User: The target is a DUF982 domain-containing protein from Rhizobiaceae: MHIPDVPWSIAVSVRLQNGSEHIFHGPYDALDFLENEWPLRHGQKYHRAIRSCRAALNKMTPLAIAREDFIAACLEAGMPAKAMPPVFYTGTAGARSTR

The starting nanobody, numbered sequentially along its chain, is: QVQLVESGGGLVQAGGSLRLSCAASGRTFSILSLGWFRQAPGKERDIVAAIEWSGGNTYYADSVKGRFTISRDNAKNTVYLQMNSLKPEDTAVYYCNAILPIEGKRYTRDSWGQGTQVTVSS

Predicted starting complex, target first:
């Protein structure tokens, strides 16, 4: 199984409830966070964002719709979201894991 | 942890020049990119310029293209913003921003400096 590399042209910076900021470069990133790290797993916009990000990864929905739905979910959860320029996402080609 | 310290701000007349510096310390080998943002009173923080740490690719906001140049000094872990032909609308607090990886994730995090004031008088 491959991991889709379907980036947004403009990334999304999100301020988490603990004050740290995370940057999401596409619907895969956003979906990983929504499914595994989201602070409250309920809400209309939360569920919509999951559906939109999944649909975008399957090329069933435009990337921009998934991006807007993710931003709305962040705002619903009290996590302000802002645009980030494209240069910032080029450093995410592959995870920077170590043993 | 990466810490960012801005310097070089100040008061300058329109048409003048300033050079901002952002010195990075800590785990600087992990930095993916560094950039400059600015925030004028009552406005949201906006991107000004950015540079990819290892690859050197750059980005400039349209409002500063041709007037500002971002560069880096790898030996000093420092990024510079050379600001020429300054205008009163460039008046803002300028913040340095670093993009950092999160182990095991494709999404990233950032770190911000404290900001340095640039004031351009007419």
């Amino acid at each position: 199984m491959h991991i889709p590399d379907v980036p947004w042209s403009i990334a999304v910076s999100v301020r988490l409830q603990n004050g740290s900021e995370h940057i999401f470069h596409g619907p895969y990133d956003a979906l990983d966070f929504l499914e595994n790290e989201w602070p409250l797993r309920h809400g209309q916009k939360y569920h919509r964002a999951i559906r939109s990000c999944r649909a975008a990864l399957n090329k069933m929905t435009p990337l921009a719709i998934a991006r807007e739905d993710f931003i709305a979910a962040c705002l619903e959860a009290g996590m302000p979201a802002k645009a980030m320029p494209p240069v910032f996402y080029t450093g995410t080609a592959g995870a920077r894991s170590t043993r | 942890q990466v810490q960012l310290v801005e310097s070089g701000g100040g008061l300058v007349q329109a048409g003048g020049s300033l050079r901002l510096s952002c010195a990075a310390s800590g785990r600087t080998f992990s930095i993916l990119s560094l950039g400059w943002f600015r925030q004028a009173p009552g406005k949201e923080r906006d991107i000004v310029a950015a540079i990819e740490w290892s690859g050197g690719n750059t980005y400039y906001a349209d409002s500063v293209k041709g007037r500002f140049t971002i560069s880096r000094d790898n030996a000093k872990n420092t990024v510079y913003l050379q600001m020429n032909s300054l205008k009163p609308e460039d008046t803002a607090v300028y913040y340095c921003n670093a993009i950092l990886p999160i182990e095991g994730k494709r999404y990233t995090r950032d770190s911000w400096g404290q900001g340095t004031q640039v004031t351009v008088s007419s």

Advisor: Every structure and effect on binding described here is predicted by computation, not measured.

User: What happens with alanine in place of the binder's Asn57 and arginine in place of its Tyr107?

Advisor: Asn57, in CDR2, only grazes the target's Val87, while Tyr107, in CDR3, rests against the target's His22, Phe24, Asp29, Asp32 and Phe33. The pair is predicted to strengthen binding, and this variant becomes the working design.

Ala57 lies against the target's Phe88. Arg107 still meets His22, Phe24 and Asp29, and adds a hydrogen bond to His22 and a salt bridge to the target's Glu37. A long cation plausibly suits this partly aromatic, partly acidic patch, though neither change can be credited alone.

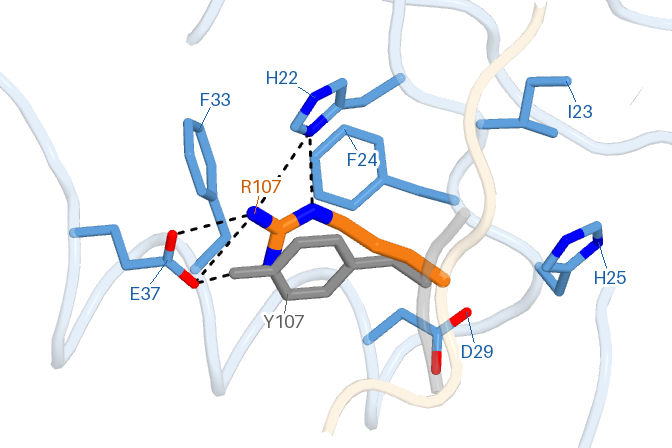
Arginine in place of Tyr107 near the target's His22, Phe24 and Glu37, with the old side chain gray, the new one orange and target residues blue. The close-ups each come from a single predicted structure, whose polar contacts are dashed; the discussion ignores those that don't recur across predictions.

User: How about lysine in place of Ile99?

Advisor: This CDR3 isoleucine touches the target's Val87. With lysine, predicted binding is weaker. Lys99 lies against the target's Ile23 instead, and although the binder's Glu44 gains a salt bridge to the target's Lys82, its Phe37 loses contact with the target's Pro85. A charge is probably unwelcome among these nonpolar neighbors.

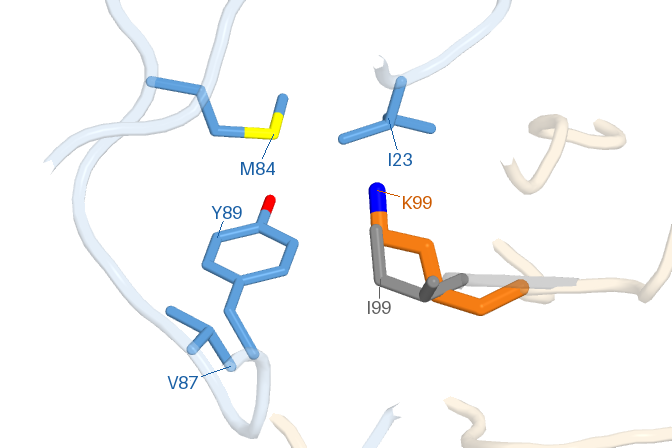
Lysine in place of Ile99, with the target's Ile23, Met84 and Val87.

User: And serine in place of Arg107?

Advisor: Arg107 spans the target's His22, Phe24, Asp29 and Glu37. The modelled interface deteriorates sharply, and no reliable pose emerges. Serine is presumably too short to cover that patch or reach Glu37.

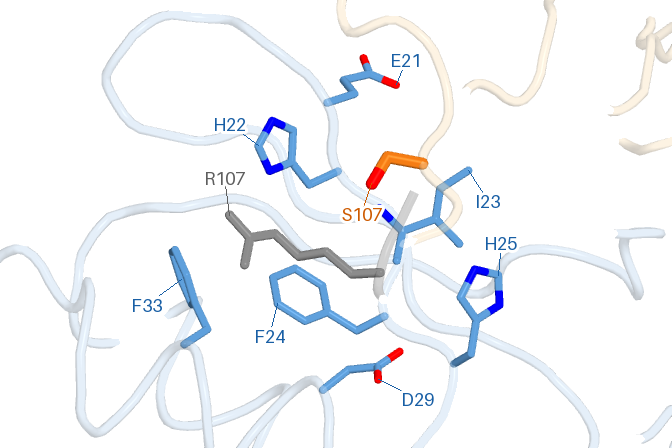
Serine in place of Arg107, laid onto the working design's pose near the target's His22, Phe24 and Asp29.

User: What does glycine in place of Arg107 do?

Advisor: The same contacts are at stake, including the hydrogen bond to the target's His22. This variant underperforms badly in silico and cannot be placed with confidence. Glycine offers no side chain to replace those contacts and may also loosen the loop.

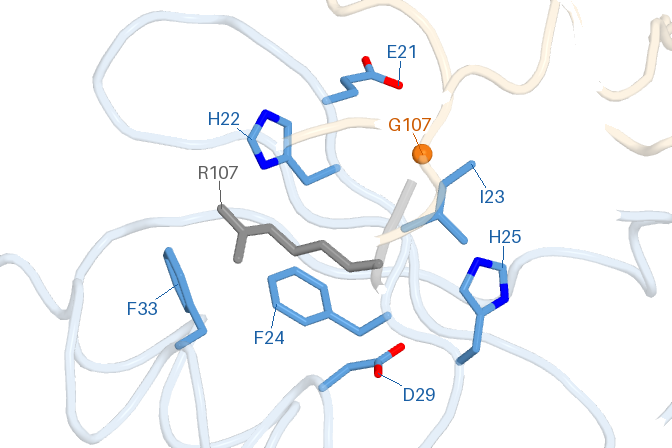
Glycine in place of Arg107, superimposed on the working design's pose by the target's His22, Phe24 and Asp29.

User: What about valine in place of Ile51?

Advisor: Ile51, in CDR2, makes only faint contact with the target's Phe88. Predicted binding is far weaker, with no dependable pose. The contacts do not explain so large an effect. This position usually faces a nanobody's core, so it may be supporting the loop.

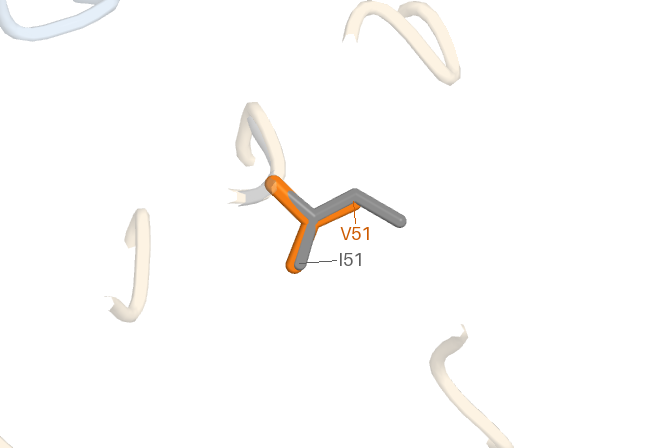
Valine in place of Ile51, laid onto the working design's pose, with no target residue close enough to draw.

User: How does phenylalanine in place of Asp110 fare?

Advisor: Asp110, in CDR3, touches the target's Ile23 and forms a backbone hydrogen bond with the target's Glu21, with the two negative side chains close together. The change is predicted to boost binding and is carried into the working design.

Phe110 keeps the backbone bond and lies against the target's Glu21, Ile23 and Met84. The binder's Ile99 moves from the target's Val87 to Ile23, while its Phe37 and Ala57 lose their contacts with the target's Pro85 and Phe88. Removing charge repulsion and covering nonpolar surface probably outweigh those losses.

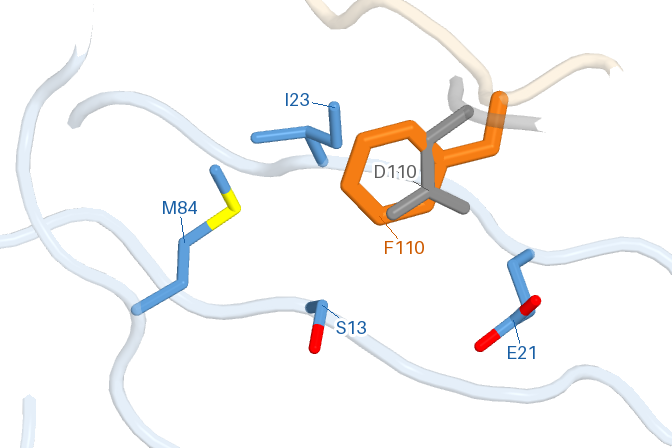
Phenylalanine in place of Asp110, beside the target's Glu21, Ile23 and Met84.

User: What if there is tyrosine in place of Arg107 and leucine in place of Arg109?

Advisor: Both CDR3 arginines touch the target's His22, and Arg107 also pairs with its Glu37. Together the changes are predicted to diminish binding greatly, leaving no trustworthy pose. Losing positive charge near an acidic surface may contribute. The starting design does adopt a pose with Tyr107, however, and Leu109 is not tested alone, so the cause is unresolved.

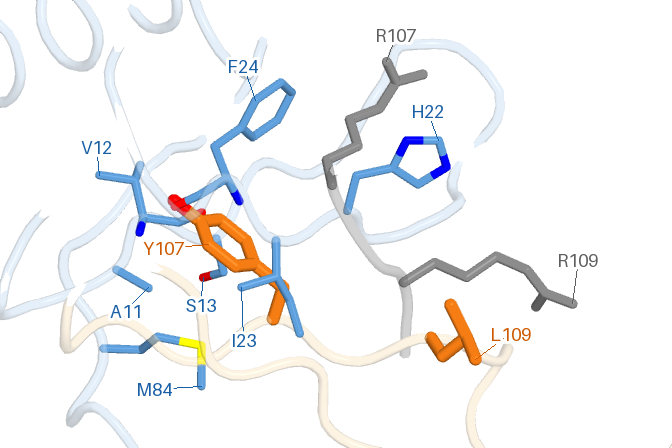
Tyrosine in place of Arg107 and leucine in place of Arg109, overlaid on the working design's pose near the target's His22, Ile23 and Phe24.

User: And tyrosine in place of Lys105?

Advisor: Lys105, in CDR3, forms salt bridges with Asp32 and Glu37, both helical residues of the target. The variant underperforms by a wide margin in silico, and its position on the target is uncertain. A bulky, neutral ring likely cannot stand in for a flexible cation between these acids.

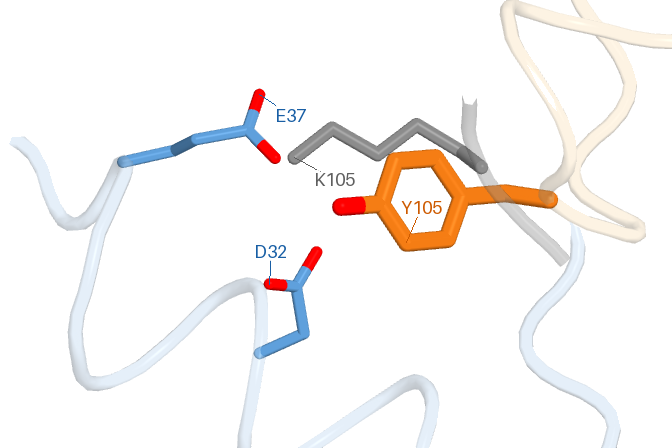
Tyrosine in place of Lys105, set on the working design's pose beside the target's Asp32 and Glu37.

User: What comes of glycine in place of Arg106?

Advisor: This CDR3 arginine forms a salt bridge with the target's Asp5 and leans on its Tyr28. Predicted binding is about the same, and the working design keeps arginine. The pose shifts: Gly106 just brushes the target's His25 and Asp29, and the backbone of the binder's Arg107 gains a hydrogen bond to Asp29. The Asp5 bridge thus seems dispensable, or the rearrangement makes up for it.

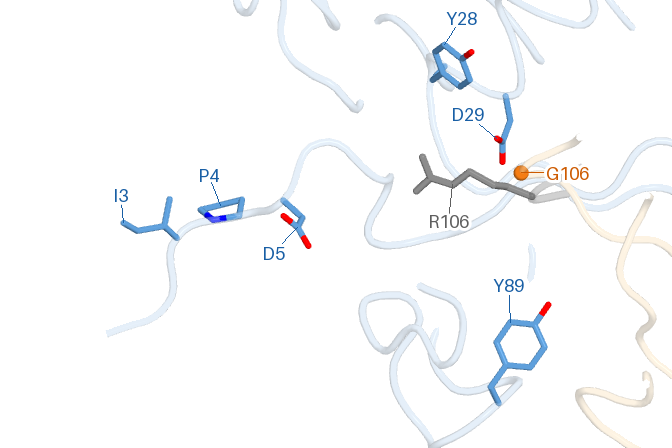
Glycine in place of Arg106, with the target's Asp5, Tyr28 and Asp29.

User: How about serine in place of Thr108?

Advisor: Thr108, in CDR3, pairs its backbone with that of the target's Ile23 and hydrogen-bonds to the target's His25. Serine is predicted to weaken binding. Both bonds persist, so the contacts give no explanation. Threonine's branched side chain may better hold the extended shape needed to lie along the target's strand.

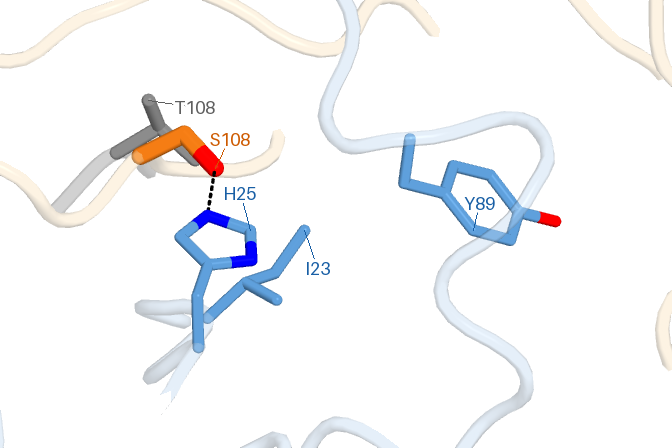
Serine in place of Thr108, next to the target's Ile23 and His25.

User: What happens with leucine in place of Arg107?

Advisor: Arg107 lies across the target's His22, Phe24 and Asp29 and bonds to His22 and Glu37. With leucine, the modelled interface deteriorates severely and has no convincing pose. Nonpolar bulk appears insufficient here. Arginine and the original tyrosine both have longer reach and a polar tip, which may be what this site needs.

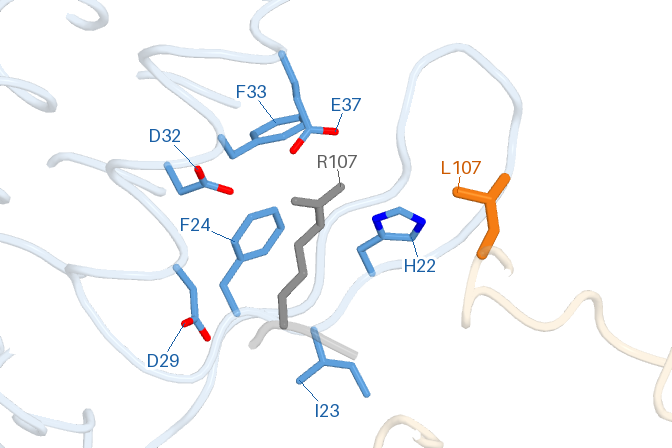
Leucine in place of Arg107, laid onto the working design's pose among the target's His22, Phe24 and Glu37.

User: And lysine in place of the binder's Leu32?

Advisor: In the working design, this CDR1 leucine has no consistent contact with the target. Predicted binding is essentially unchanged, so leucine stays. Lys32 reaches the target's Gly91, but that contact is probably too peripheral to matter.

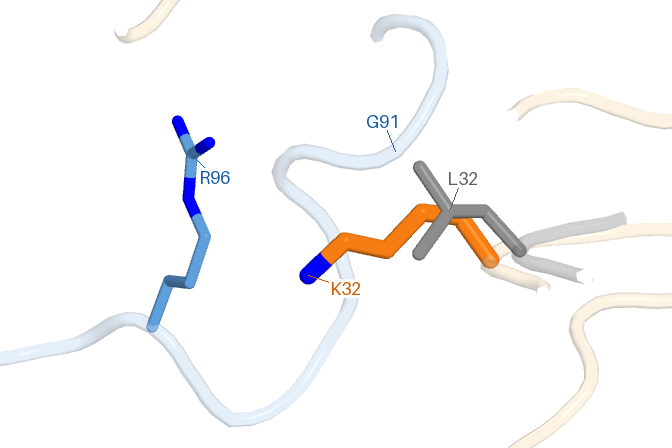
Lysine in place of the binder's Leu32, near the target's Gly91 and Arg96.

User: What about lysine in place of Leu32 together with proline in place of Arg106?

Advisor: The binder's Leu32 has no stable partner, while Arg106 meets the target's Asp5 and Tyr28. The variant performs on a par with the working design in silico and is not adopted.

Lys32 makes no lasting contact, and Pro106 settles against the target's Tyr28, Asp29 and Asp32. The binder's Lys105 loses its salt bridge to Asp32 but packs against the target's Glu37, and Arg107 picks up the target's Phe33. The gains and losses may simply cancel.

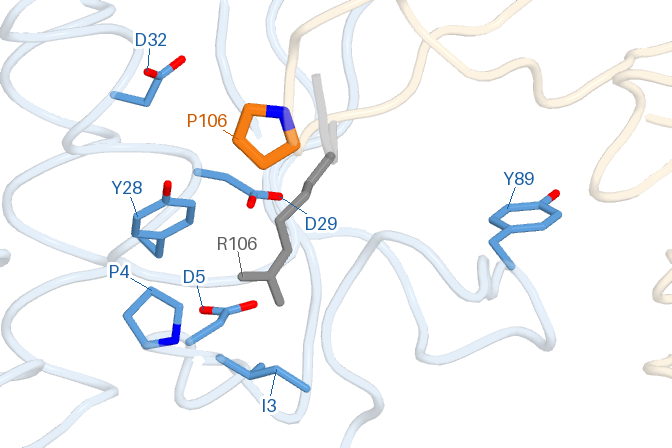
Proline in place of Arg106 in the paired variant, with the target's Tyr28, Asp29 and Asp32.

User: What does proline in place of Arg106 do alone?

Advisor: Again the arginine's contacts with the target's Asp5 and Tyr28 are at stake. The modelled interface holds roughly level, and the working design stands. Pro106 meets the same target residues, and the binder's Lys105 and Arg107 adjust as before, so proline accounts for that rearrangement. Tolerance of both glycine and proline suggests that this position needs no charge.

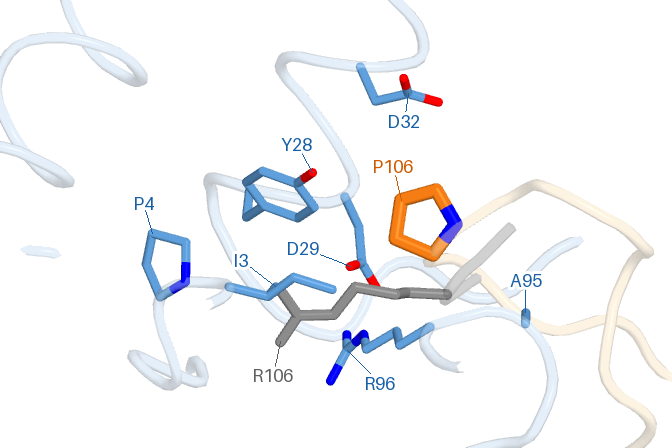
Proline alone in place of Arg106, by the target's Tyr28, Asp29 and Asp32.

User: How do tyrosine in place of Glu52 and methionine in place of Thr108 fare?

Advisor: Glu52, in CDR2, rests on the target's Phe88, and Thr108 bonds to the target's Ile23 and His25. Predicted binding is weaker. Tyr52 contacts the target's Thr90 and Gly91 instead. Met108 keeps the backbone pairing and leans on Ile23, but loses the His25 bond. Losing threonine may matter, as the serine variant suggests, though either change could be responsible.

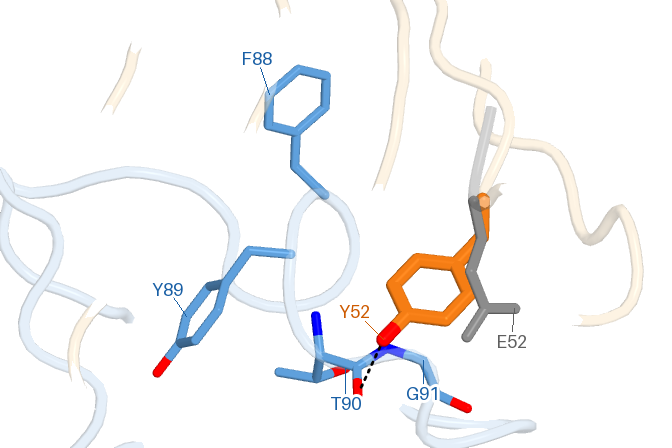
Tyrosine in place of Glu52, with the target's Phe88, Thr90 and Gly91.

User: And asparagine in place of Ile99 with glycine in place of Arg107?

Advisor: Ile99 now sits against the target's Ile23, and Arg107 covers the target's His22, Phe24, Asp29 and Glu37. The combination is predicted to weaken binding drastically. Asn99 scarcely reaches Ile23, and Gly107 only skims the target's Ile23, His25 and Asp29. The binder's Arg106 and Thr108 gain packing against Asp29 and His25, respectively. Gly107 alone was very costly in an earlier working design, so it could explain the drop, and Asn99's share is unknown.

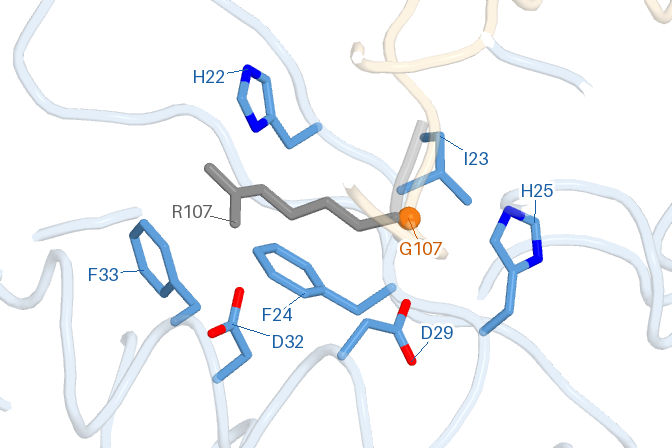
Glycine in place of Arg107 in the paired variant, near the target's Ile23, His25 and Asp29.

User: Which design comes out best overall?

Advisor: The working design carrying Ala57, Arg107 and Phe110: QVQLVESGGGLVQAGGSLRLSCAASGRTFSILSLGWFRQAPGKERDIVAAIEWSGGATYYADSVKGRFTISRDNAKNTVYLQMNSLKPEDTAVYYCNAILPIEGKRRTRFSWGQGTQVTVSS

It far outperforms the starting nanobody in silico, although its modelled interface is only moderately certain.

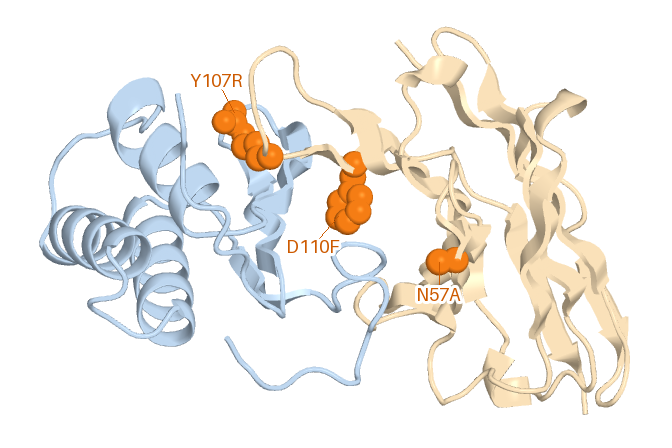
The whole final complex, with the target pale blue, the binder pale orange and side chains that differ from the start as orange spheres.

User: So what does this target want from a binder?

Advisor: The predictions favor a CDR3 that pairs its backbone with the target's strand at Glu21 and Ile23 and presents positive charge to the acidic helical surface. On the binder, that means lysine at 105 for the target's Asp32 and Glu37, and a long, polar-tipped side chain at 107, arginine in the best design, across the target's His22 and Phe24. They also favor threonine at 108 by the target's His25, nonpolar isoleucine at 99, and phenylalanine at 110 over the target's Ile23 and Met84. CDR2 adds contact around the target's Val87 and Phe88, while binder positions 32 and 106 tolerate the changes tried.

They disfavor small or purely aliphatic residues at 107, an acid beside the target's Glu21, lysine at 99, tyrosine at 105, and replacing both Arg107 and Arg109 with neutral residues. Even trimming Ile51 to valine or Thr108 to serine is predicted to weaken binding.